User: The target is cofilin from the Fusarium fujikuroi species complex.

Target sequence: MSVCEDVSPDCPTVLAQLRDDKKFKYIIYKVVNGMLVTETTAVDGVWDDLKERLLSEHPRFPAFAIYDFGEDYQHKLALISWCPDTAPPRIKMAQKSNQTFLKRMLDSPSIDILASDEADLDEGPILEHLDKL

Starting nanobody, numbered sequentially: QVQLQESGGGLVQAGGSLRLSCAASGRTDIIARMGWFRQAPGTEREFVAAIVRYLDSTYYADSVKGRFTISIDKAKNTVYLQMNSLKPEDTAVYYCAAGLSMRPSAPYDYWGQGTQVTVSS

Backbone model:
């Protein structure tokens, strides 16, 4: 764990494939030894698939996700900054710093979601917000 | 797969200013750091300045601090070197470089062909 100091070249590549080519529905990133790396790319799925993956694979450690809400939402993108409440304070501070890096790499998402528990990942409130944009 | 093209070099009087540009093309999505190096005849190429794309952190050689400013236009994939208070010692071929790593100590992976800067007394 650490503040992100570098990025694996595949990270901007898979982001471009999601954003420009509509190849992926979502991406999960994590920071390993100060480097942002791609953990998962998914070509399809729905919000609950991403939610379940974050909860099951990151119960104690943070992750970032990029999710494309699809054609019905003009391909608006969310940045999800997942940091479970059980994470140590040092990890929570690093996640906040790393969020700034991710927002720059994404060139500002349509919606920015800070999530620390399951309720923060409920789709309903997020879709209501997207409908008002 | 990344191409770098420098421009803006030329002849300038001591105390003057010059702005170099470096346009990146090709696989620009993978570029994490851009920098400037220079080489005078009979010398080794030396670091001048660098900027980390996603953090906008800048680094300078001691010999140019306070006189040179590096900046980036992300939309145009172009990095600039504003050179003020130029000295004859700044005379060199200036090279643009691009790196795939954000770390300042990592090597640069792509290089331009260089642009000549000549500072006369």
């Amino acid at each position: 764990m650490s503040v992100c100091e570098d990025v694996s070249p595949d990270c901007p590549t898979v982001l471009a494939q999601l954003r420009d080519d509509k190849k992926f529905k979502y991406i999960i990133y994590k920071v390993v030894n100060g480097m942002l790396v791609t953990e998962t790319t998914a070509v399809d799925g729905v919000w609950d698939d991403l939610k379940e993956r974050l909860l099951s694979e990151h119960p104690r450690f943070p992750a970032f996700a990029i999710y494309d809400f699809g054609e019905d939402y003009q391909h608006k993108l969310a940045l999800i900054s997942w940091c479970p409440d059980t994470a140590p304070p040092r990890i929570k501070m690093a996640q906040k710093s790393n969020q700034t890096f991710l927002k720059r790499m994404l060139d500002s998402p349509s919606i920015d979601i800070l999530a620390s528990d399951e309720a923060d990942l409920d789709e309903g409130p997020i879709l209501e917000h997207l409908d008002k944009l | 797969q990344v191409q770098l093209q420098e421009s803006g070099g030329g002849l300038v009087q001591a105390g003057g200013s010059l702005r170099l540009s470096c346009a990146a093309s090709g696989r620009t999505d993978i570029i994490a750091r851009m920098g400037w190096f220079r080489q005078a005849p009979g010398t080794e190429r030396e670091f001048v300045a660098a900027i980390v794309r996603y953090l906008d952190s800048t680094y300078y050689a001691d010999s140019v601090k306070g006189r040179f400013t590096i900046s980036i236009d992300k939309a145009k994939n172009t990095v600039y070197l504003q050179m003020n208070s130029l000295k004859p010692e700044d005379t060199a071929v200036y090279y643009c470089a691009a790196g795939l790593s954000m770390r300042p100590s990592a090597p640069y992976d792509y290089w331009g062909q260089g642009t000549q800067v000549t500072v006369s007394s």

Advisor: Every structure and binding verdict here comes from computation, not measurement.

User: What does the mutant with L55V and L100V do?

Advisor: It is predicted to be very harmful. In the starting design, CDR2's L55 rests against target F101 and makes a backbone hydrogen bond to target R104, while CDR3's L100 grazes target V7. The mutant has no reliable pose. Valine may be too short, though either mutation could be responsible.

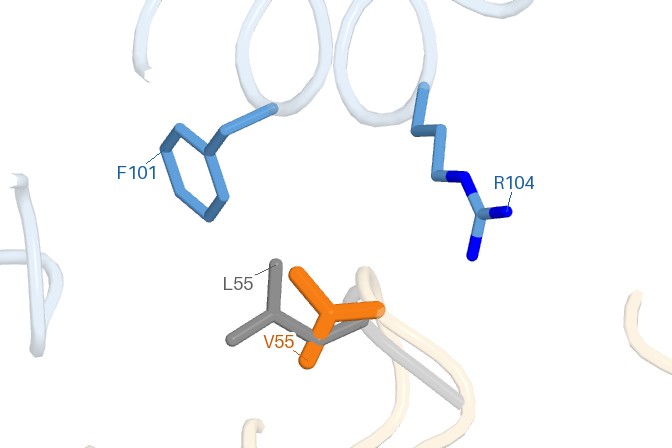
L55V overlaid on the earlier pose near target F101 and R104, with the old side chain gray, the new one orange and target residues blue. Throughout, dashed lines are the polar contacts of just the one model drawn; only those that persist from model to model count as bonds in the text.

User: How about D56E with R103G?

Advisor: This pair is predicted to be severely harmful. CDR2's D56 forms a salt bridge with target R104, and CDR3's R103 lies against target D6. Glutamate keeps the charge but lengthens the reach, while glycine removes the side chain. No convincing complex emerges to show which matters.

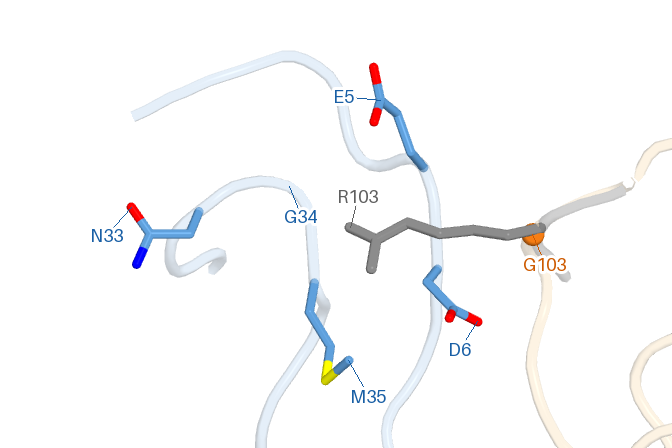
R103G overlaid on the earlier pose near target E5, D6 and M35.

User: And A32K with M102V?

Advisor: The prediction is again very harmful. CDR1's A32 brushes target V7. M102 nestles against target E5, D6, V7 and F101, with a backbone hydrogen bond to D6. The mutant's placement is uncertain, but valine may underfill that space, or lysine may bring unwanted charge near V7.

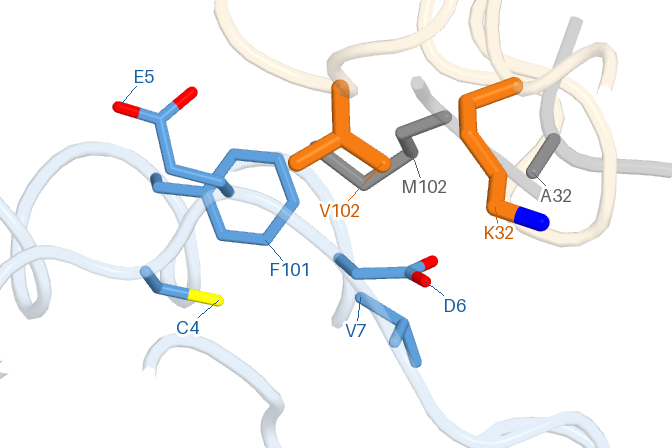
M102V and A32K with target E5, D6, V7 and F101.

User: What happens with D29L?

Advisor: It is predicted to be helpful and becomes the incumbent. In CDR1, aspartate skims P12 and T13 on a target helix, whereas leucine skims P12 and A16. Contact stays light, so the benefit may come from removing a charge beside a largely nonpolar patch.

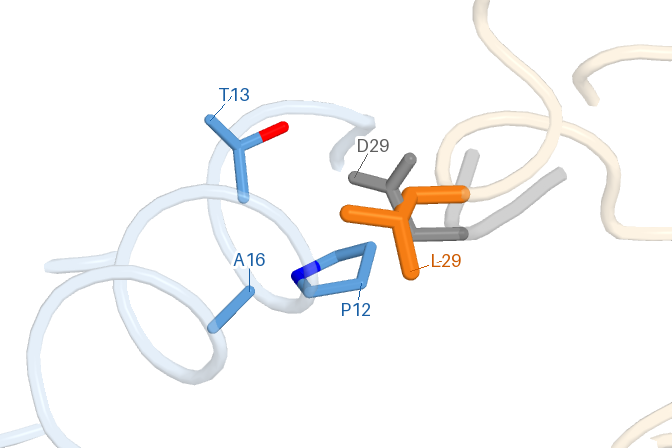
D29L with target P12, T13 and A16.

User: What about S101N and R103Q?

Advisor: Together they are predicted to be strongly harmful. The incumbent holds target D6 through a hydrogen bond from S101 and a salt bridge from R103. Glutamine cannot supply that charge, and asparagine changes the hydrogen-bonding geometry. Either could explain why no dependable pose is found.

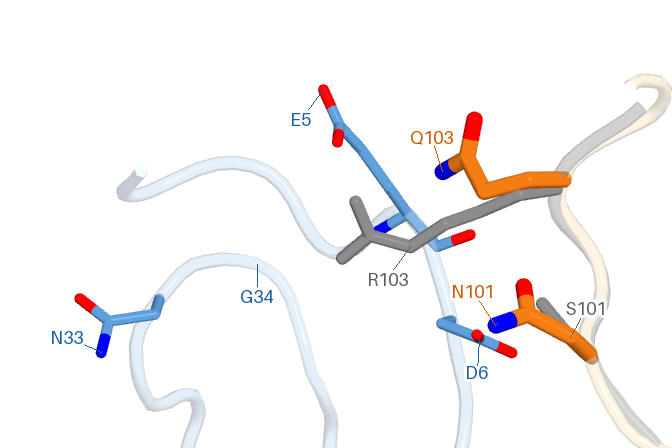
R103Q and S101N overlaid on the earlier pose near target E5 and D6.

User: How do L29Y and Y54W fare?

Advisor: This mutant is predicted to be helpful, and both mutations carry forward. Y29 sits against target T13 and A16, where leucine made only glancing contact. In CDR2, W54 keeps tyrosine's contacts with target V7, F101 and M105 and adds P12, although binder I30 loses its packing against target P9. Larger rings plausibly cover this surface better, but the credit cannot be divided.

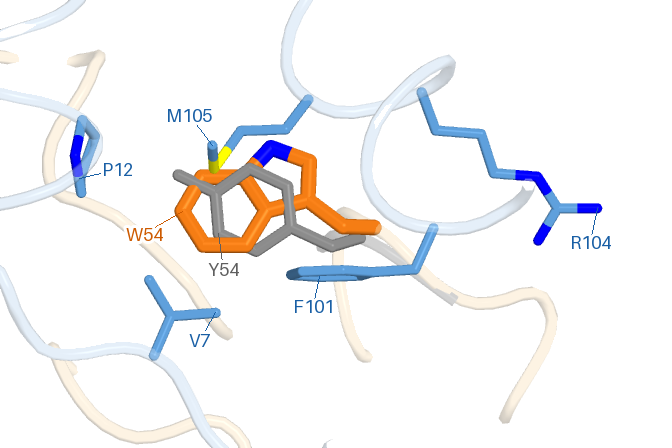
Y54W with target V7, P12, F101, R104 and M105.

User: What of L55A with R103T?

Advisor: They are predicted to be very harmful. Here the incumbent's L55 only brushes target F101 and R104, while R103 forms salt bridges with target E5 and D6. The mutant lacks a trustworthy pose. Losing the positive charge beside that acidic loop is a plausible cause, though alanine's small size may contribute.

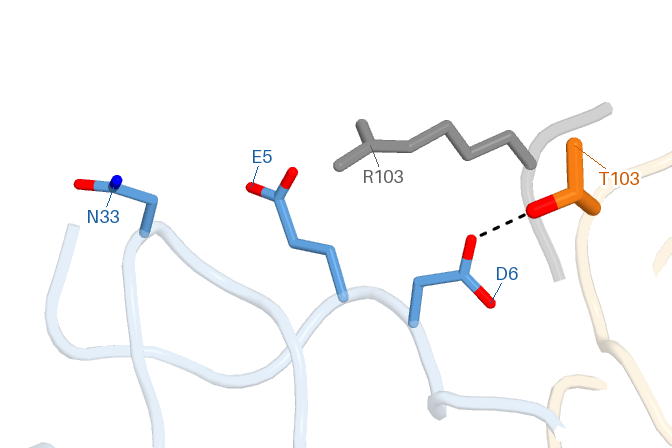
R103T with target E5, D6 and N33.

User: What does S101Y do?

Advisor: The mutation is predicted to be helpful, giving a new incumbent. Serine's hydrogen bond to target D6 gives way to a ring lying against D6, P9 and the strand residue M35. Binder R103 gains a backbone hydrogen bond to target D6, while R27 loses its hydrogen bond to target T13 and M102 its packing on target E5. The broader coverage seems to outweigh those losses.

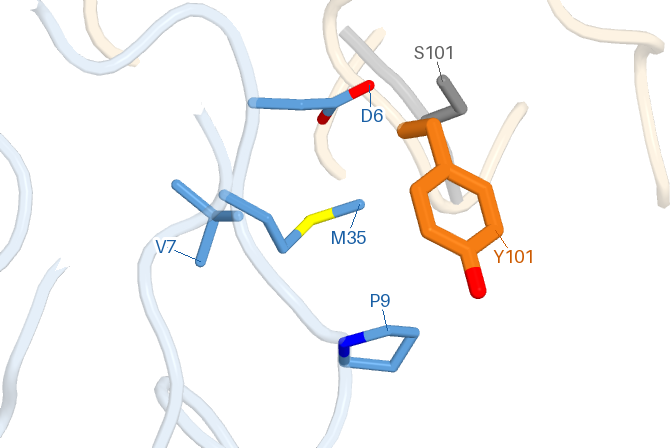
S101Y with target D6, V7, P9 and M35.

User: And Y101L?

Advisor: That is predicted to be harmful, so tyrosine stays. Leucine keeps contact with target D6 but loses P9 and M35, even as binder R27 regains its hydrogen bond to target T13. This suggests that the ring's reach matters more than hydrophobicity alone.

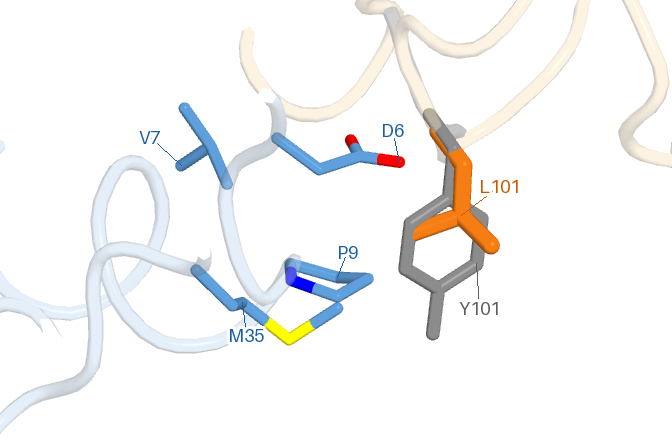
Y101L with target D6, V7, P9 and M35.

User: How does R27K compare?

Advisor: It is predicted to be harmless, with no real gain, and the incumbent stands. CDR1's R27 only grazes target T13, and lysine makes no lasting contact, so there appears to be little to lose.

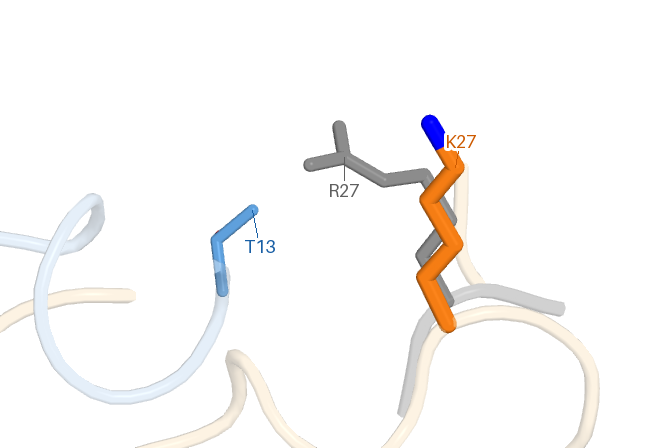
R27K with target T13.

User: What about I30W with L55F?

Advisor: The combination is predicted to be highly harmful. I30 lightly touches target P9, P12 and T13, and L55 leans on target F101. With no reliable mutant pose, crowding by either new ring is only a guess.

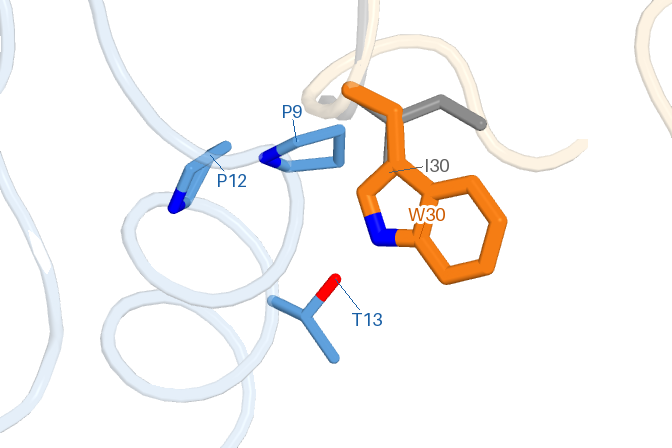
I30W overlaid on the earlier pose near target P9, P12 and T13.

User: And I30V with G99A?

Advisor: These are predicted to be helpful, and both join the incumbent. V30 keeps the same light contact with target P9, P12 and T13, while neither glycine nor alanine at CDR3 position 99 steadily touches the target. The contacts do not explain the gain. Alanine might stiffen the loop, but its effect is not isolated.

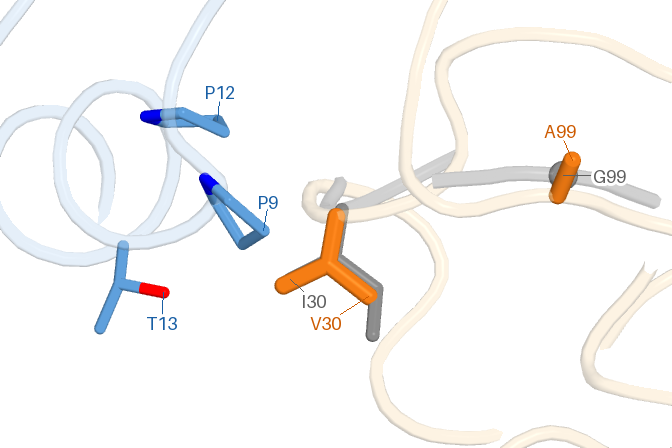
I30V and G99A with target P9, P12 and T13.

User: What comes of Y29I with L55R?

Advisor: The mutant is predicted to be very harmful. I29 packs against target P12 and A16 instead of T13 and A16. R55 retains contact with target F101, hydrogen bonds to the backbone of target C4, and uses its own backbone to bond to target R104. Losing the ring at 29, or adding positive charge near R104, may cost more than these bonds return.

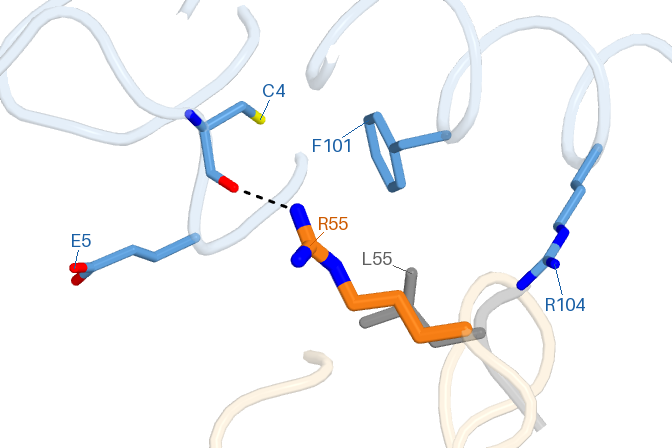
L55R with target C4, E5, F101 and R104.

User: How about Y101N and R103S?

Advisor: They are predicted to be severely harmful. They remove both the ring spanning target D6, P9 and M35 and the salt bridge to D6. No credible pose emerges, perhaps because small polar side chains replace neither.

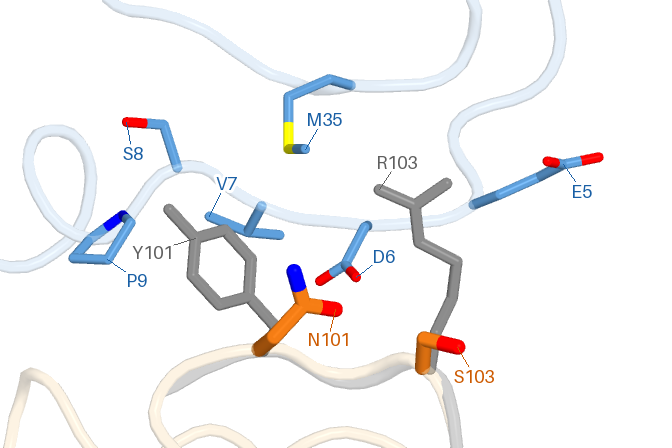
Y101N and R103S overlaid on the earlier pose near target D6, P9 and M35.

User: What do R27V and V30K do?

Advisor: This pairing is predicted to be very harmful. V27 loses arginine's faint contact with target T13, and K30 skims target P9, P12 and T13 as valine does. Binder Y29 even gains packing on target P12, and L55 a backbone hydrogen bond to target R104. The contacts leave the drop unexplained, though a charge beside the prolines may be unfavorable.

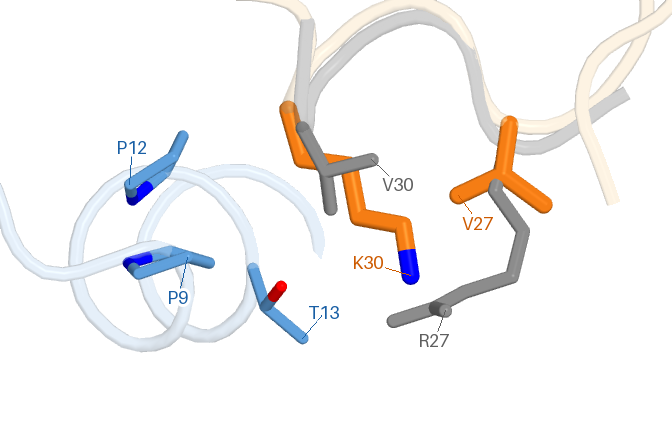
V30K and R27V with target P9, P12 and T13.

User: Which design is best overall?

Advisor: The incumbent carrying D29Y, I30V, Y54W, G99A and S101Y is predicted to bind far better than the start, with a confidently modelled interface.

Final sequence: QVQLQESGGGLVQAGGSLRLSCAASGRTYVIARMGWFRQAPGTEREFVAAIVRWLDSTYYADSVKGRFTISIDKAKNTVYLQMNSLKPEDTAVYYCAAALYMRPSAPYDYWGQGTQVTVSS

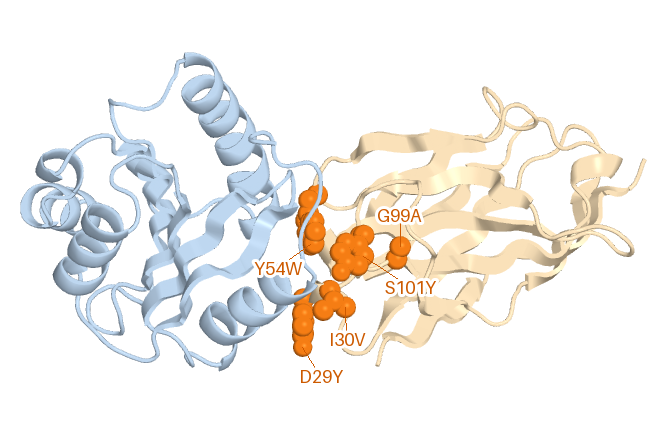
The final complex, with the target pale blue, the binder pale orange and side chains differing from the start as orange spheres.

User: What does this target want from a binder?

Advisor: The predictions favor aromatic coverage of its largely nonpolar patches: Y29 on target T13 and A16, W54 across target V7, P12, F101 and M105, and Y101 over target D6, P9 and M35. Flexible or branched hydrophobic side chains fill in, with L55 on target F101, L100 on target P9, and M102 on target D6, V7 and F101. Complementary charges flank them, D56 pairing with target R104 and R103 with target D6. Backbone hydrogen bonds run from binder W54 to R104, and from binder M102 and R103 to D6.

The predictions disfavor leucine in place of the ring at 101. Every mutant replacing L55 or R103 also fares badly, as do those with charge or bulk at 30 or a shorter side chain at 102. Each of these carries another mutation, so they are cautions rather than isolated effects.